Tuning a nanobody against archaeal Gar1

The target was Gar1, a component of the H/ACA RNA-protein complex, from a Hadesarchaea archaeon (the sequence may cover just one domain): MREAARKPGGRMKRVGRLLHRTTRGLVARLEAPQKLGEPLLVRGKGEVGRIFDLFGPVSRPYALIRPRKGLGEEELASLLGKELYVEGGR

The starting binder was a nanobody of 123 residues: QVQLQESGGGLVQAGGSLRLSCTASGRTSGIFVMGWFRQAPGKDREFVAAIDFIDGDTDNAGSVKGRFTISRDNAKNTVYLQMNSLKPEDTAVYYCAALAFDGDDDDDVNKYWGQGTQVTVSS

Predicted structure:
């Protein structure tokens, strides 16, 4: 399923950056309000996960992210420090 | 696991000051952010302030900016919320919260809450 990580169509809005990886999740710092369940994307890899919890100020929350199925440990490790996007036109 | 204990709440007159403390115990080495939330009667819980343990950055809600300051005492595993120029609308239960890596080899992240401490600002 590695080839399923296609580039998103349409406009993409940068919303933050991945900070940490865990065996069961990812942690990001966001720079814009987001909602639970929001898909998060990395340029060149497509969707990497979805927000399952938020912490902190609405405008700059920490996001706990459940990675999408099919990302292996090496791929998760490669995501650290990457910029995160959402699709425009929610 | 992480346990959070708030203290320092109480009754204070408008214009006064109060300092809340939150001490973390248990597996505290994995904590990477701590902060304060509050819940007033009839309202949703709202963010107040946070301090990032990795880079030292702090954030405050707009409603308390310039009046409240979050700080950390590294020696005691404690964060403080200094609340100045208090207003009746600051009346709430204040909750300490933390995000921590707390699985084997710090491979998971959990959110922890304290029990809350009441702050009442009379006018």
């Amino acid at each position: 399923m590695r080839e399923a990580a296609r580039k998103p169509g349409g406009r993409m809005k940068r919303v933050g950056r991945l900070l940490h990886r865990t065996t069961r999740g990812l942690v990001a710092r966001l720079e814009a309000p987001q909602k639970l369940g929001e898909p998060l994307l990395v340029r060149g890899k497509g969707e990497v996960g979805r927000i399952f919890d938020l912490f902190g100020p609405v405008s700059r929350p920490y996001a706990l992210i459940r990675p999408r199925k099919g990302l292996g440990e090496e791929e998760l490790a490669s995501l650290l420090g990457k910029e995160l996007y959402v699709e425009g036109g929610r | 696991q992480v346990q959070l204990q708030e203290s320092g709440g109480g009754l204070v007159q408008a214009g006064g000051s109060l300092r809340l403390s939150c001490t973390a115990s248990g597996r505290t080495s994995g904590i990477f952010v701590m902060g304060w939330f509050r819940q007033a009667p009839g309202k949703d819980r709202e963010f107040v302030a946070a301090i990032d343990f990795i880079d030292g950055d702090t954030d405050n809600a707009g409603s308390v900016k310039g009046r409240f300051t979050i700080s950390r005492d590294n020696a005691k595993n404690t964060v403080y919320l200094q609340m100045n120029s208090l207003k009746p609308e600051d009346t709430a239960v204040y909750y300490c919260a933390a995000l921590a890596f707390d699985g084997d080899d710090d491979d998971d992240v959990n959110k922890y809450w304290g029990q809350g401490t009441q702050v009442t600002v009379s006018s």

Residues are numbered sequentially along each chain, without an antibody numbering scheme. All structures and binding effects here were computed, and only experiments could confirm them.

The site centred on a largely hydrophobic patch of target strands, formed by V27, F55, Y62 and L64. Around it lay the target's H20, the T22–G25 loop, the acidic D53 and the basic R29 and R60. The starting binder covered the patch with F32 and V33 from CDR1, F37 from the framework, and A97, L99 and V109 from CDR3. Its D57 and D59 in CDR2 formed salt bridges at the basic edge, while CDR3 also reached the target loop and D53.

Trial 1. The CDR1 mutation V33M weakened predicted binding relative to the starting design. Binder V33 had rested against target F55 and Y62, whereas the variant could not be placed reliably on the target. Methionine is also hydrophobic but reaches farther, so the space beside these rings may have been too shallow for it. Valine stayed.

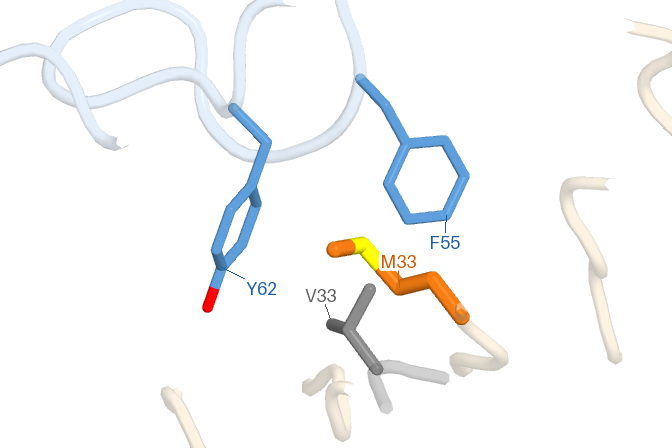
V33M beside target F55 and Y62, with the old side chain in gray, the new one in orange and target residues in blue. Only one of the repeated predictions is pictured each time, with dashes for its possible hydrogen bonds; the description keeps to bonds found in a majority of the models.

Trial 2. With F101W in CDR3, the binder came out behind in the prediction. Binder F101 had lain against target H20 and T22, and the tryptophan variant had no dependable binding geometry. The larger ring system was plausibly hard to fit beside the target loop. The mutation was dropped.

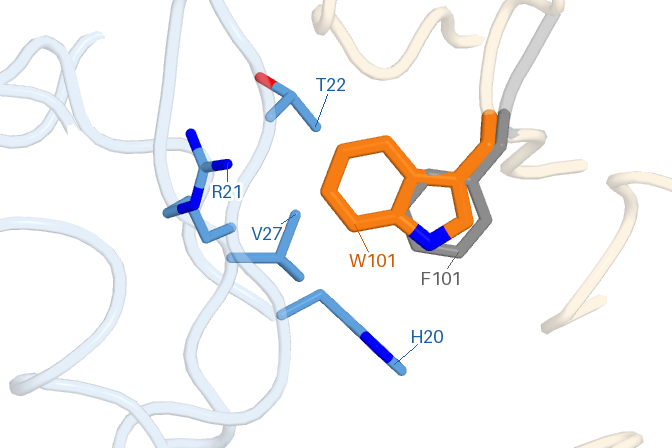
F101W, with the variant laid onto the earlier design's pose, near target H20, R21, T22 and V27.

Trial 3. Combining F32Y in CDR1 with L99E and V109Q in CDR3 made predicted binding weaker. Binder F32 had contacted target V27 and Y62, binder L99 the target's F55 and Y62, and binder V109 the target's V27 and L64. The new complex was too uncertain to read contacts from. Each mutation brought a polar or charged group to the hydrophobic patch, where shedding water is costly, but none could be blamed individually. All were discarded.

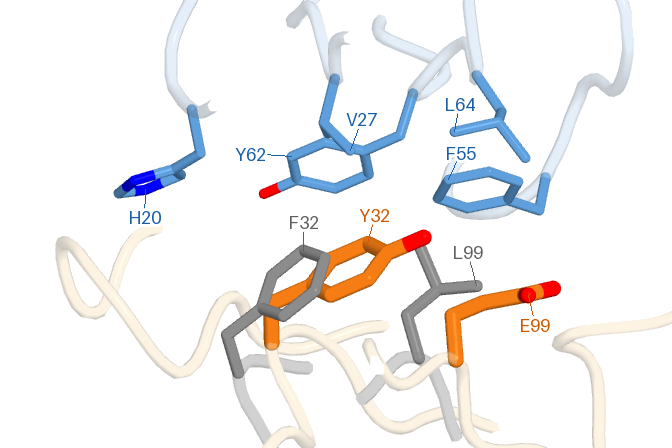
L99E and F32Y with target H20, V27, F55, Y62 and L64.

Trial 4. On its own, L99H also fell behind the starting design in the prediction. Binder L99 had sat against target F55 and Y62, and with histidine no clear binding mode emerged. A flat, polar ring was probably a poor substitute for an aliphatic side chain here, and leucine was retained.

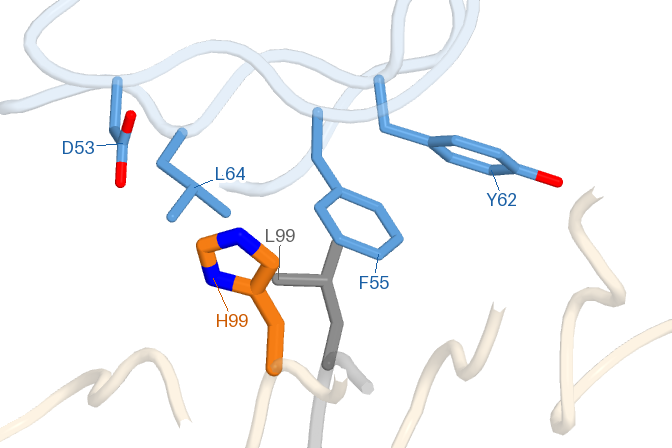
L99H among target D53, F55, Y62 and L64.

Trial 5. G35L, in CDR1, left predicted binding about the same. Binder G35 had only grazed target F55, while leucine packed against it, as did binder W113. In exchange, binder V33 lost target F55, binder V109 lost target V27, and binder K111 lost its hydrogen bond to the target L54 backbone. The extra bulk seemed to trade one set of contacts for another, and it was not kept.

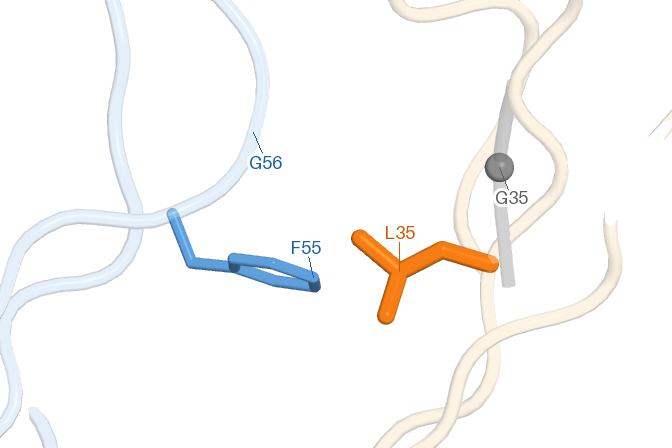
G35L next to target F55 and G56.

Trial 6. Predicted binding was weaker with D107Y in CDR3. Binder D107 had nestled against target T23, the two backbones sharing a hydrogen bond, but the variant's placement was unreliable. Backbone pairing requires a close approach, which a large ring may have hindered. The starting design remained the best design so far.

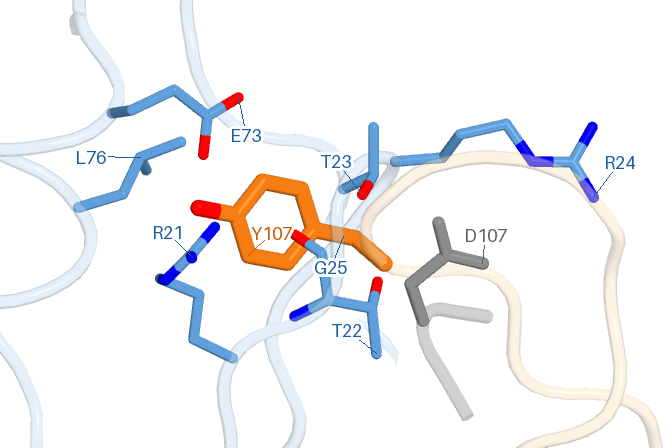
D107Y, with the variant laid onto the earlier design's pose, near target R21–G25, E73 and L76.

Trial 7. F101A came out ahead in the prediction. Where binder F101 had leaned on target H20 and T22, alanine merely brushed T22. Elsewhere, binder D52 gained packing against target Y62, and binder L99 against target L64. Read alongside F101W, this suggested that bulk at 101 kept the rest of the binder from seating well. The variant became the best design so far.

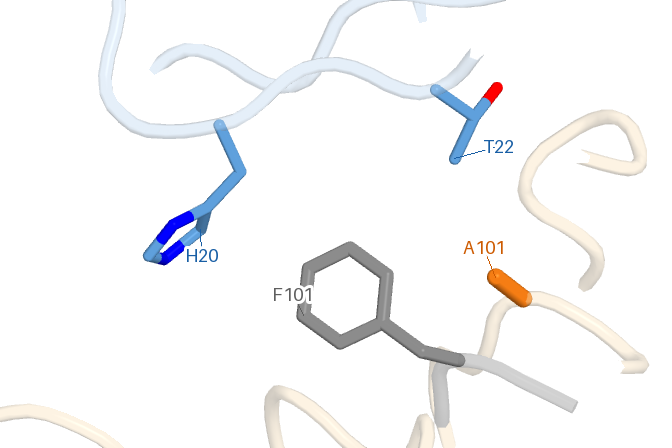
F101A beside target H20 and T22.

Trial 8. The CDR3 mutations L99F, D105E and K111I together made predicted binding much weaker. Binder L99 had been touching target F55, Y62 and L64, while binder D105 had no lasting contact. Binder K111 had formed a salt bridge with target D53, hydrogen-bonded to the target L54 backbone and lain against target F55. No trustworthy complex was obtained for the variant. Crowding at 99 or loss of the lysine's polar contacts could have contributed, but the trial could not separate them. None was carried forward.

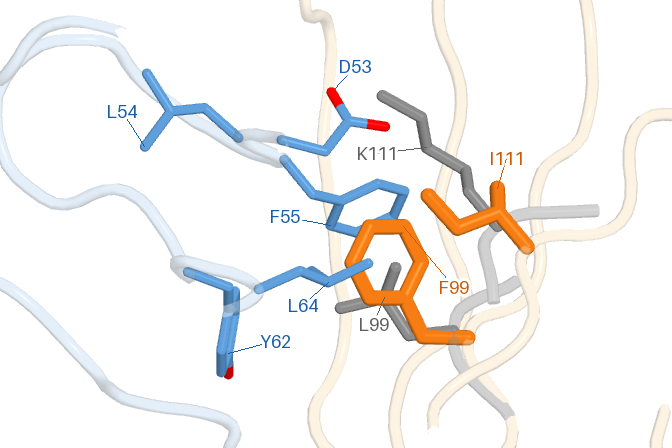
L99F and K111I, with the variant laid onto the earlier design's pose, near target D53, L54, F55, Y62 and L64.

Trial 9. L99Y alone put the binder far behind in the prediction. Binder L99 had fitted among target F55, Y62 and L64, whereas the tyrosine variant found no convincing position. Every ring tried at 99 had now accompanied a loss, suggesting a space too confined for one despite its aromatic neighbours. Leucine stayed.

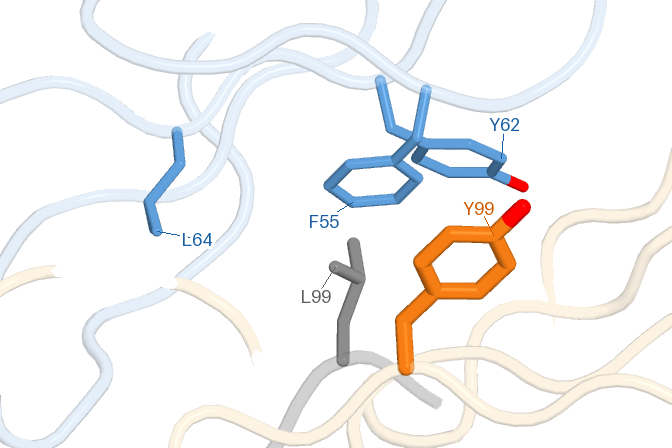
L99Y among target F55, Y62 and L64.

Trial 10. V109P, in CDR3, made little difference to predicted binding. Binder V109 had covered target V27 and L64, while proline only skimmed target R24. Binder D106, however, gained a backbone hydrogen bond with R24. Proline restricts the backbone, so CDR3 may have shifted and recovered at the loop what it lost on the patch. Valine was retained.

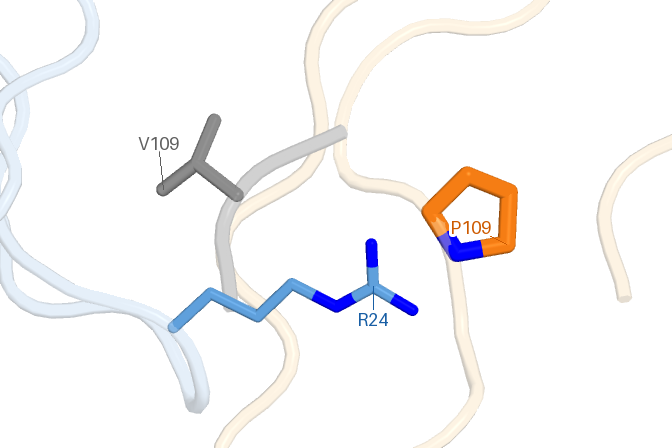
V109P near target R24, with the old binder laid onto the new pose.

Trial 11. Pairing I54V in CDR2 with D107N in CDR3 strengthened predicted binding. Binder V54 rested on target H20, as isoleucine had. Binder D107 had by now been making a backbone hydrogen bond with target T22, and asparagine kept it while adding backbone pairing with target R24. Closer pairing of the loops might explain the gain, although neither mutation was tested alone. Both entered the best design so far.

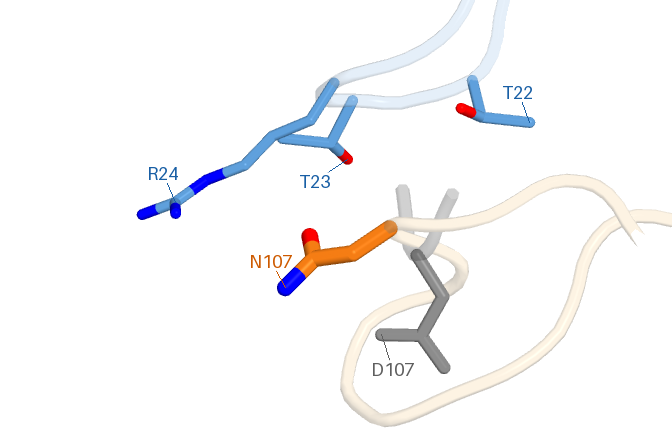
D107N alongside target T22, T23 and R24.

Trial 12. Predicted binding became far weaker with A97Q, at the base of CDR3. Binder A97 had sat directly against target F55, and the variant could not be positioned with any certainty. Glutamine is longer and polar, so it probably lacked both room and hydrogen-bond partners against that ring. Alanine stayed.

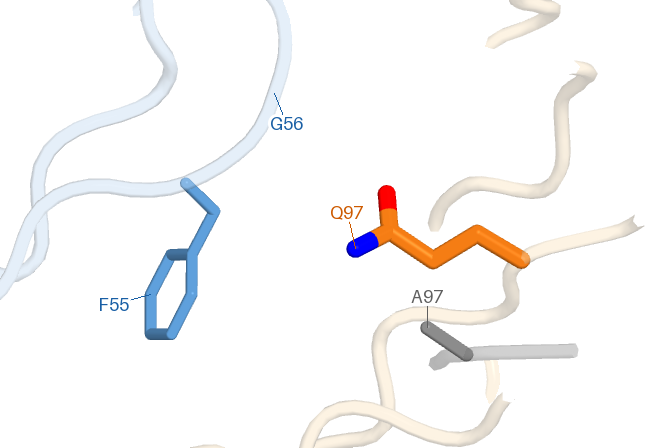
A97Q next to target F55 and G56.

Trial 13. D52N in CDR2, with N107S and K111L in CDR3, came out ahead in the prediction. Binder D52 had hydrogen-bonded to target H20 and Y62, and asparagine kept only the Y62 bond. Binder S107 preserved the earlier backbone bonds, adding backbone pairing with target T23 and a further hydrogen bond to target R24. Binder L111 gave up the lysine's salt bridge to target D53 and its bond to target L54, but still lay against D53 and F55 and now reached L64. Binder L99 also gained target V27, and binder V109 gained target F52. Broader hydrophobic coverage may have outweighed the lost polar contacts, though no single mutation could take the credit. All three were carried forward.

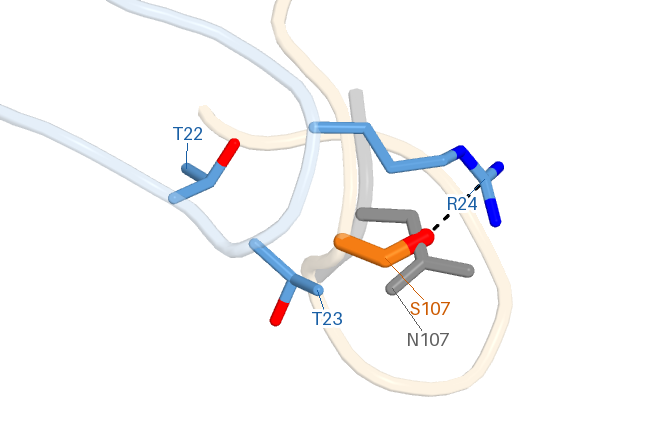
N107S alongside target T22, T23 and R24.

Trial 14. With L99V, predicted binding was stronger again. Binder V99 kept leucine's contacts with target V27, F55 and L64 but no longer reached Y62. Binder F32 gained target T22 and binder A50 gained target F55, while binder N52 lost its bond to target Y62 and binder L111 lost target L64. A smaller hydrophobic residue may have let its neighbours settle closer, consistent with the losses seen for rings and the glutamate-containing variant. This became the best design so far.

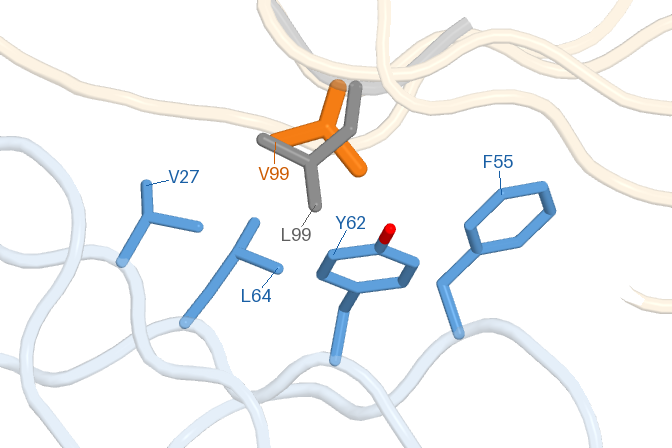
L99V among target V27, F55, Y62 and L64.

Trial 15. L111V left the binder roughly level in the prediction. Binder L111 had touched target D53 and F55, while valine touched F55 and L64. Binder N52 regained its hydrogen bond to target Y62, and binder A50 lost target F55. Either aliphatic residue seemed adequate at this edge of the patch, and leucine was kept.

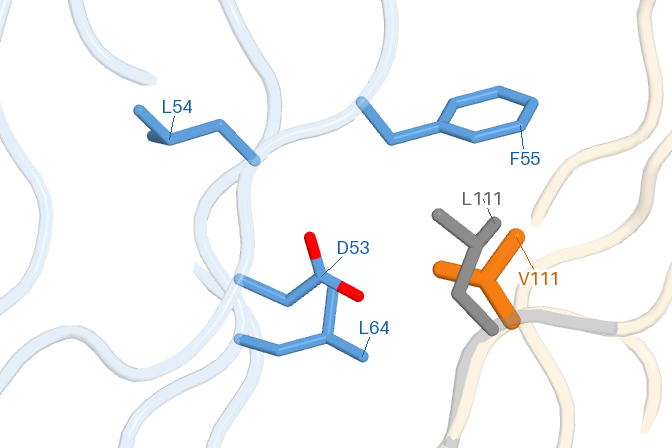
L111V near target D53, L54, F55 and L64.

Trial 16. Restoring the original aspartate with S107D left predicted binding essentially unchanged. Like serine, binder D107 made backbone bonds with target T22 and T23. It lost the pairing with target R24 but packed against T22, and binder D106 formed a salt bridge with R24. Serine was retained, although the tie cautioned against crediting position 107 for the earlier combined gains.

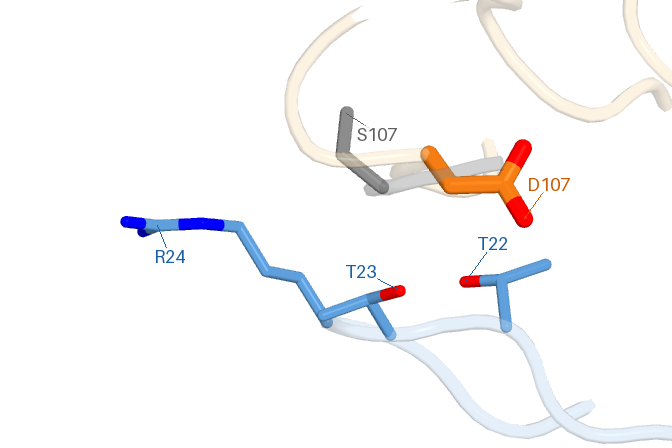
S107D alongside target T22, T23 and R24.

The best design overall came from trial 14 and carried D52N, I54V, L99V, F101A, D107S and K111L. Its predicted binding was far stronger than that of the starting design, and its interface was modelled with confidence.

Its sequence was: QVQLQESGGGLVQAGGSLRLSCTASGRTSGIFVMGWFRQAPGKDREFVAAINFVDGDTDNAGSVKGRFTISRDNAKNTVYLQMNSLKPEDTAVYYCAAVAADGDDDSDVNLYWGQGTQVTVSS

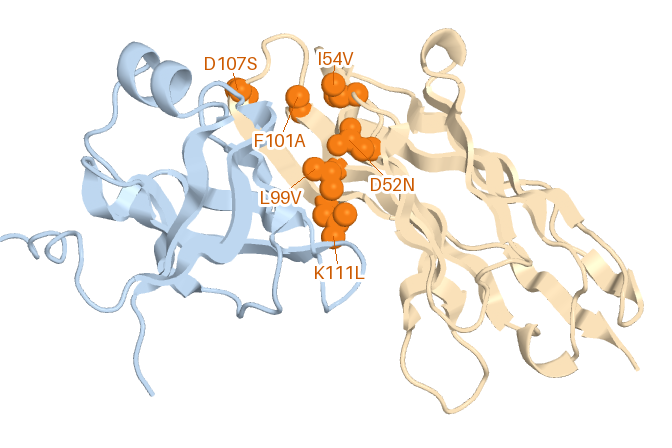
The whole final complex, with the target in pale blue, the binder in pale orange and side chains that differ from the start as orange spheres.

For this target, the predictions favored a close hydrophobic fit around F55, supplied by binder V33, F37, A50, A97, V99 and L111. Position 99 did best with compact valine, which also reached target V27 and L64, while 111 accepted leucine or valine. Binder F32 and V109 extended the cover over target V27, although proline was tolerated at 109. Binder V54 met target H20, and binder F47 lay over target G56 and P57.

At the edges, the favored design paired the backbone of binder 106 and 107 with the target's T22–R24 loop, with a small polar residue at 107 and alanine at 101. Binder D57 and D59 supplied negative charge opposite target R29 and, for D59, R60, though neither was mutated to test its worth. The salt bridge to target D53 appeared dispensable. The predictions argued against rings at binder positions 99, 101 and 107, longer side chains at 33 and 97, and added polar groups over the hydrophobic patch.